Engineer: The target is a mobilization protein from Planktothrix: MKNPTKFQNQSKLKRIDVRVSEAELLLLQQYSTERQLSISEYVRRCSLSRNLPRPPTHSSKTTLSILVSKLIEELSALNTIARSSNHPDISERAVSIAQLLSEISQVSL

The starting nanobody, numbered sequentially along its chain, is: DVQLQASGGGSVQAGGSLRLSCVASQNIFSNYLTGWYRQVPGSQRERVALILYAFIDYAGSVEGRFTISRDNAKNSIYLQMNNLKPEDSAVYYCRAQRGRDYWGQGTQVTVSS

Folding the sequences together gives this model.
């Protein structure tokens, strides 16, 4: 006799419906988003004891990089105004901030 | 270990131009605060120009005459020096900093009147 553990037909999926509270829905959205999965896929993997992809730690570093880049652009615009308005004391503050921003990138790892 | 190699110095007449280059042994200019400093004998090193991403700053004495630029593909920064004056004569050093400091060996610029 053949083993009856054959999987379902992959071309057609079945649906289940589960009621959850508002708070539970928010948590499911957070947990699935952290792993770049849909809520349905997250629930399927958890309930069937399957591996979850790790949250991408690389995305945290990418977010910091984007913020540092935006801060540098604003700082550059401020320094341009300070120099055109002949405010060298403000320009020295901008240089100090640029130095700190470069050091933040080193701390990230 | 990071090494910086500065070049492009020389002698020119006042009003002339020079272009300094600084090449790094590693790709550091994309995210280090980098730039050029100069020193005459008996004085402290003077900041000339800085670059970090879009942020650029110049000393007031060189504003409008000098231009710093970066080429990440060549691991290099440059200093285009126009309308040179005798008071621009100095040894020019490139520097890269991101917590730690790295300095080039310097290149001599001499401007005669």

Analyst: Every structure and outcome here comes from computation, with no affinity measured.

Engineer: What does L52R+D57E+G99T do to the nanobody?

Analyst: It is predicted to weaken binding greatly, so the start remains the working design. Originally, binder L52 rests against target I72 and A98, binder D57 hydrogen-bonds to target N79 and touches V95, and the backbone of binder G99 bonds to target Q106. The new design has no reliable pose. Putting charged arginine into a hydrophobic contact may be costly, but the swaps cannot be separated.

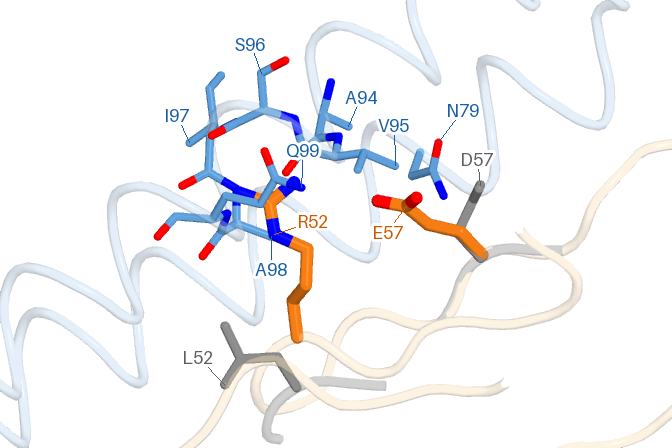
L52R and D57E are overlaid on the earlier pose near target N79, V95 and A98, with old side chains gray, new ones orange and target residues blue. In every panel, a dashed line is a polar contact in that particular model; only those that persist from model to model count as bonds in the text.

Engineer: How about F55I?

Analyst: Predicted affinity decreases sharply. The binder's phenylalanine lies against target L75, S76, N79, A94, V95 and A98, and with isoleucine the nanobody cannot be placed confidently. A smaller, branched side chain probably cannot fill this broad helical patch as the ring does.

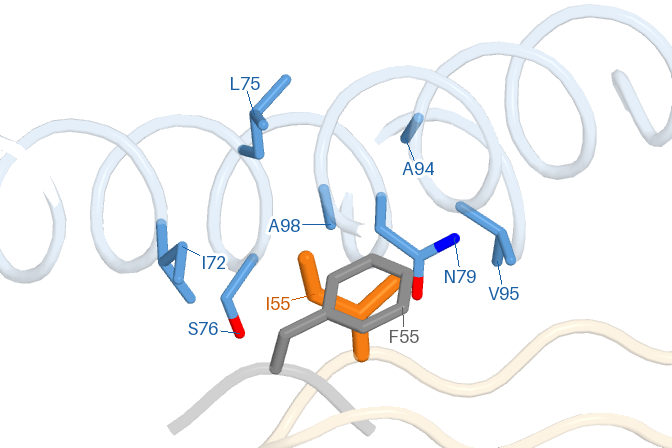
F55I is shown among target L75, S76, N79, A94, V95 and A98.

Engineer: What comes of T34S+I56V?

Analyst: It outperforms the start by a wide margin in silico and becomes the working design. Binder position 34 has no stable target contact either way, and 56 keeps its backbone hydrogen bond to target N79. Elsewhere, binder Y32 gains contact with target Q106, while binder R98 loses its packing there and its bond to the target's S105 backbone. The smaller side chains may let the loops settle differently, but neither swap can be credited alone.

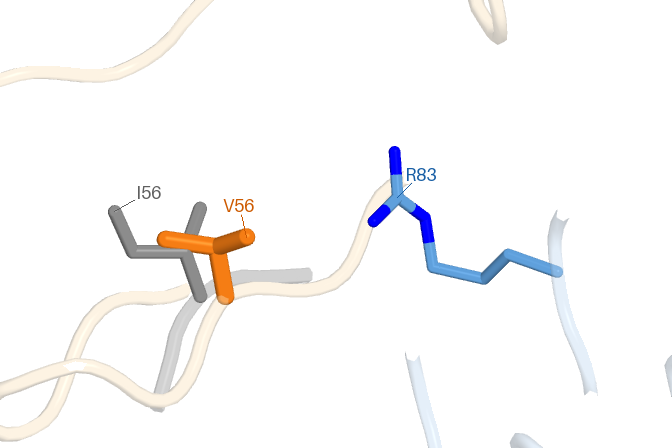
I56V appears beside target R83.

Engineer: And Y53N+V56T+D57L on top of that?

Analyst: That is inferior by the score. Binder N53 still touches target I72, and binder T56 retains the backbone bond. Leucine at 57 touches target S91 and V95 but cannot make aspartate's hydrogen bond to N79. Binder F55 also loses contact with target V95, as does binder Y58 with target R83. Any of these losses could contribute.

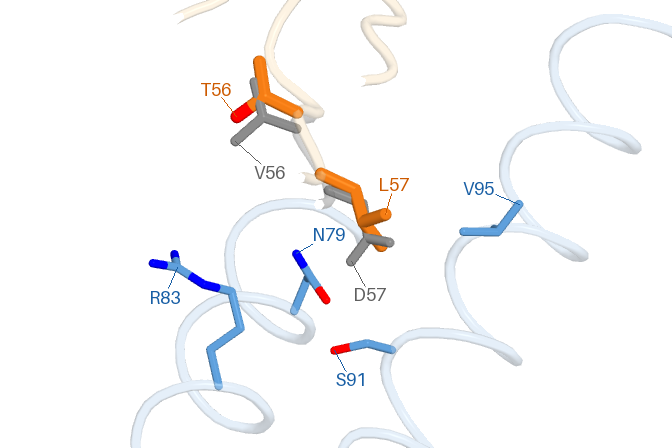
D57L and V56T are drawn with target N79, R83, S91 and V95.

Engineer: What does V56Y do?

Analyst: It is predicted to be harmful. Tyrosine makes the same backbone bond to target N79 as valine, so the contacts do not explain the decline.

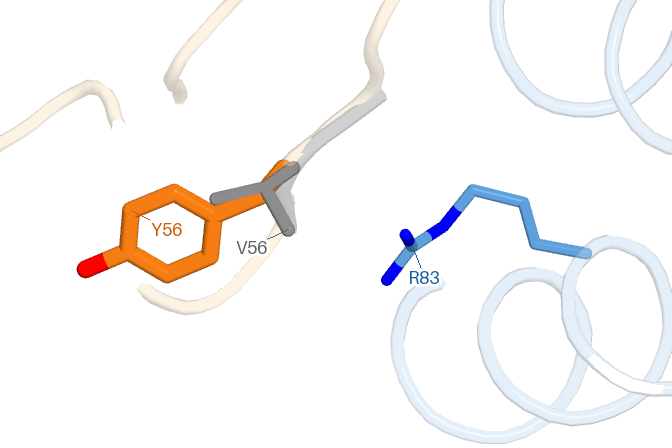
V56Y is shown near target R83.

Engineer: And V56P?

Analyst: It underperforms severely in silico, with no dependable pose. Proline lacks an amide hydrogen and restricts the backbone, so it may disrupt the bond to target N79 or distort the loop carrying binder F55.

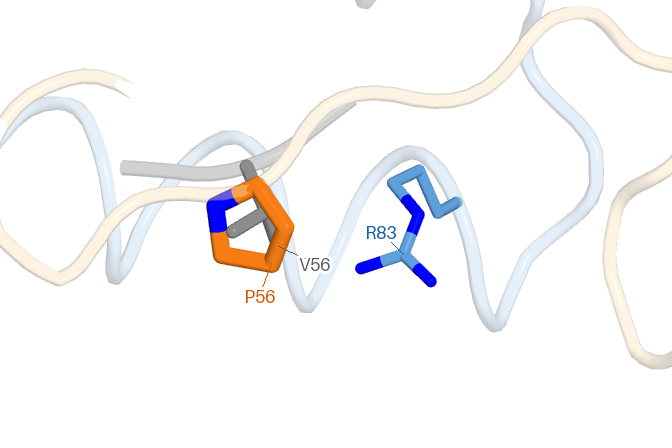
V56P is laid onto the earlier pose beside target R83.

Engineer: How does Y53S fare?

Analyst: It is predicted to strengthen binding and joins the working design. Tyrosine at this CDR2 position leans on target I72, whereas serine only grazes it. The ring is apparently dispensable, though reduced contact does not itself explain the gain.

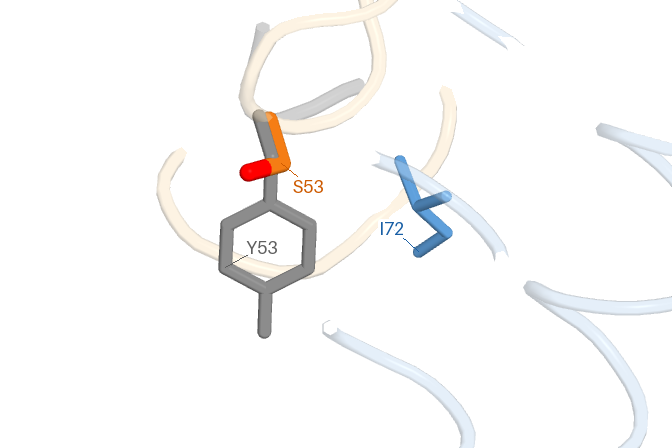
Y53S appears next to target I72.

Engineer: What about L33Y, in CDR1?

Analyst: Predicted affinity decreases. Binder L33 touches target Q99 and makes a backbone hydrogen bond to target S102. Tyrosine keeps the Q99 contact and reaches target A98, but the bond disappears. The larger ring may shift the backbone in these surroundings.

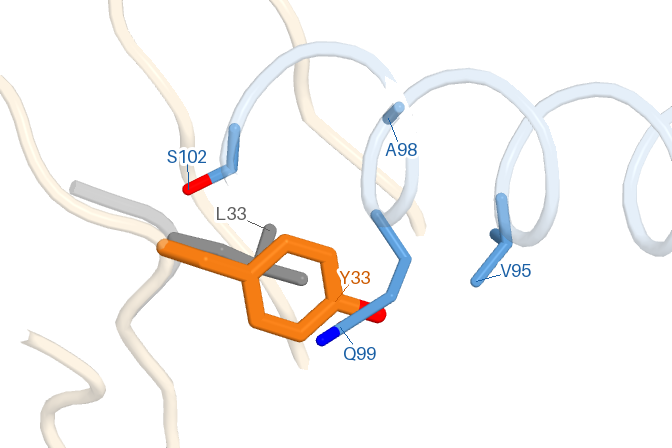
L33Y is drawn with target V95, A98, Q99 and S102.

Engineer: How does V56L compare?

Analyst: It is inferior to the working design by the score. The backbone bond to target N79 persists, leaving no clear explanation in the contacts. Together with tyrosine's result, this suggests that extra bulk suits binder position 56 poorly.

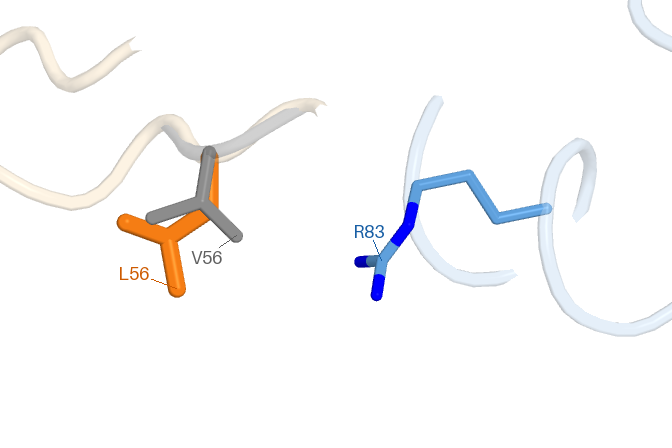
V56L is shown beside target R83.

Engineer: What happens with L50F+D57G+Y58N?

Analyst: The combination is predicted to be very harmful, and no convincing pose emerges. In the working design, binder L50 and D57 meet target V95, the aspartate bonds to target N79, and binder Y58 lies against target R83. Phenylalanine may crowd the interface while the other swaps strip away contacts, but their shares are unknown.

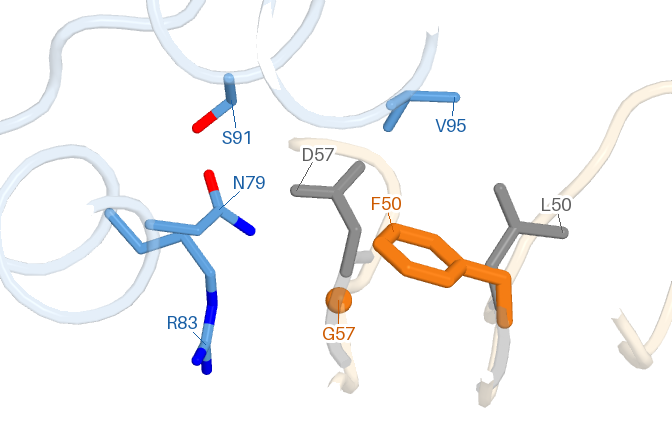
D57G and L50F are superimposed on the earlier pose near target N79, R83, S91 and V95.

Engineer: And L33Y+D57Y?

Analyst: That design underperforms heavily in silico. Binder Y33 again touches target A98 and Q99 without the bond to S102. Binder Y57 trades aspartate's hydrogen bond to target N79 for one to E92, and rests against target S91, E92 and V95. The broader contact does not account for so large a drop.

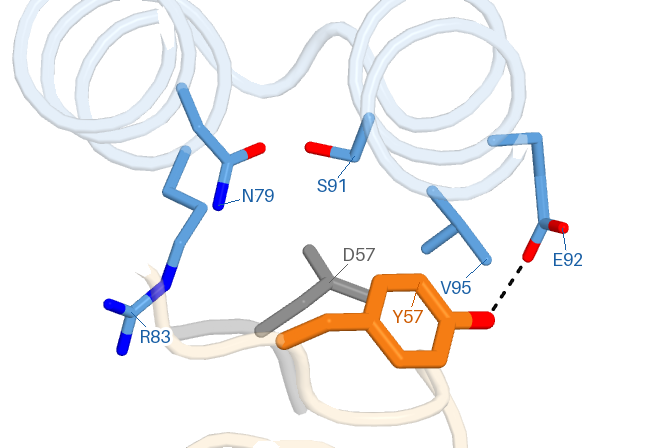
D57Y appears among target N79, R83, S91, E92 and V95.

Engineer: What about V56L+D57Y?

Analyst: It is predicted to weaken binding. Binder L56 keeps the backbone bond to target N79, while binder Y57 again bonds to target E92 instead of N79 and touches S91 and V95. V56L is unfavorable alone, and this tyrosine does not rescue it.

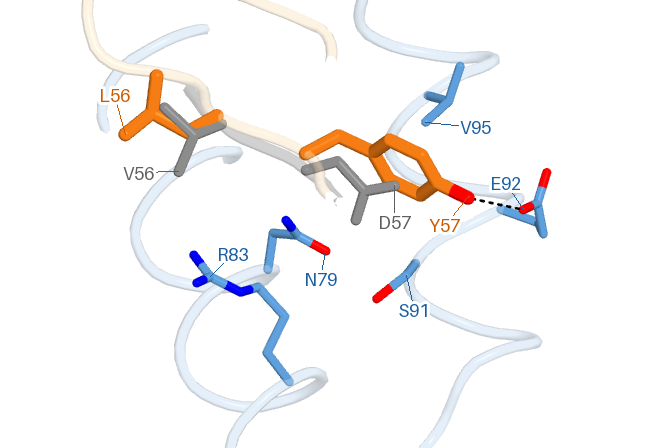
D57Y and V56L are shown with target N79, R83, S91, E92 and V95.

Engineer: What is the effect of Y32F?

Analyst: It is predicted to be harmless but brings no clear gain, so the working design keeps Y32. Either ring at this CDR1 position sits against target Q106, suggesting that the hydroxyl matters little.

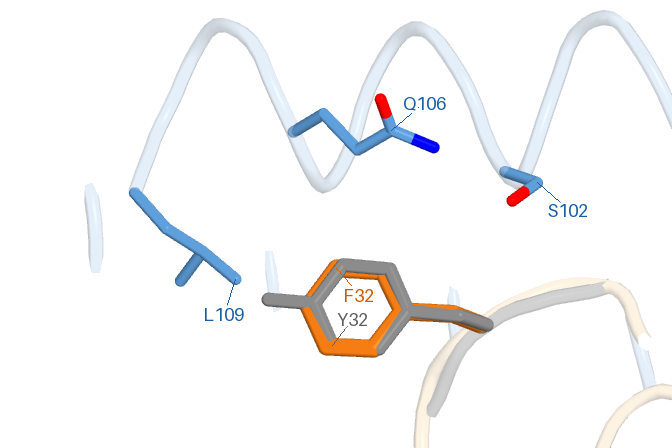
Y32F is drawn near target S102, Q106 and L109.

Engineer: How does L33Y+A54P+R98P turn out?

Analyst: Predicted affinity decreases steeply. Binder Y33 loses the bond to target S102, gains one to the target's V95 backbone, and touches A98, Q99 and S102. Binder P54 keeps alanine's backbone bond to target S76 and adds contact with E73. Binder position 98 only brushes target Q106 either way. The prolines might strain CDR2 and CDR3, but the contacts identify no single cause.

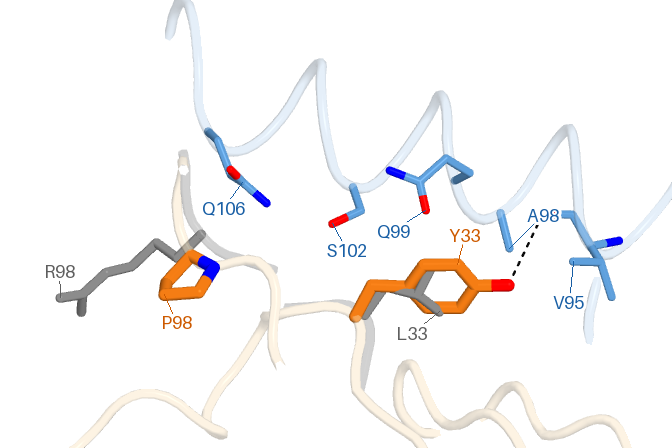
L33Y and R98P appear with target V95, A98, Q99, S102 and Q106.

Engineer: And L50Y+S53V+R98T?

Analyst: It is far inferior by the score and has no trustworthy pose. Beforehand, binder L50 rests on target V95, while binder S53 and R98 scarcely reach target I72 and Q106, respectively. Both designs with an aromatic residue at 50 lack a reliable pose, which hints at limited room, although both carry other swaps.

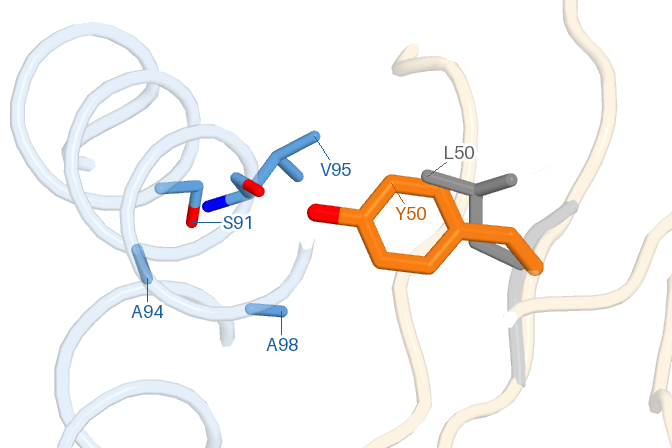
L50Y is overlaid on the earlier pose near target S91, A94, V95 and A98.

Engineer: What does L33Y+L50V+D57Y do?

Analyst: It is predicted to strengthen binding and becomes the working design. Binder V50 preserves leucine's contact with target V95. Binder Y33 gives up the bond to target S102 but lies against V95, A98 and Q99. Binder Y57 bonds to target E92 in place of N79 and covers S91, E92 and V95. Binder Q97 also gains a hydrogen bond to target E103.

Only L50V separates this design from the very unfavorable L33Y+D57Y, so it makes the difference in this setting. The shorter valine plausibly leaves room for both rings around target V95. Its effect without them is unknown.

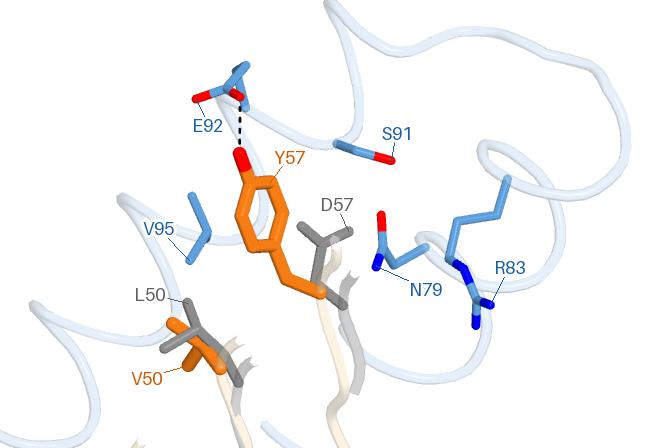
D57Y and L50V are shown among target N79, R83, S91, E92 and V95.

Engineer: Which design is best overall?

Analyst: The one carrying L33Y+T34S+L50V+Y53S+I56V+D57Y, which far outperforms the start in silico and has a confidently predicted interface: DVQLQASGGGSVQAGGSLRLSCVASQNIFSNYYSGWYRQVPGSQRERVAVILSAFVYYAGSVEGRFTISRDNAKNSIYLQMNNLKPEDSAVYYCRAQRGRDYWGQGTQVTVSS

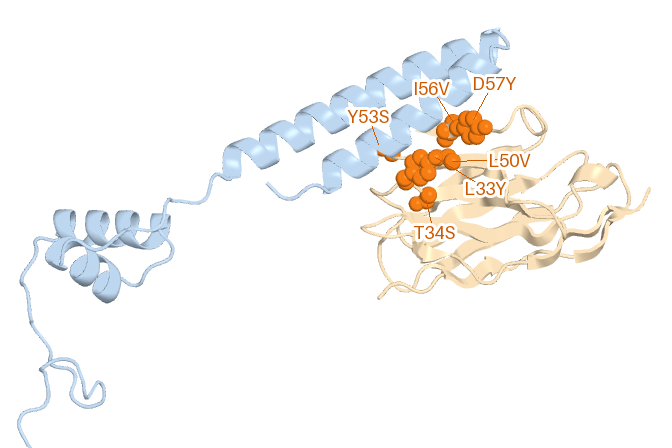
The whole final complex shows the target in pale blue and the binder in pale orange, with side chains that differ from the start as orange spheres.

Engineer: What does this target want from a binder?

Analyst: The predictions favor hydrophobic packing on its helices, largely from CDR2. Binder F55 supplies an aromatic ring between target L75 and V95, and binder L52 supplies an aliphatic side chain against target I72 and A98. Tyrosines at binder 33 and 57 are favored when accompanied by a small valine at 50, all meeting target V95. The binder also does best with serine at 53 and valine at 56, the latter introduced alongside S34, while tyrosine or phenylalanine serves at 32.

Polar contacts surround this core. Binder framework residues R47 and E63 form modelled salt bridges with target E92 and R83, though no swap tests them. Binder Y57 hydrogen-bonds to target E92, and binder Q97 to target Q99 and E103. The binder's backbone at 54, 56 and 99 bonds to target S76, N79 and Q106, respectively.

The predictions argue against replacing the binder's F55 ring with isoleucine, putting proline or bulky residues at 56, and adding the tyrosines at 33 and 57 while L50 remains. Aromatics at 50, arginine at 52 and prolines at 54 and 98 are also suspect, though they appear only alongside other swaps.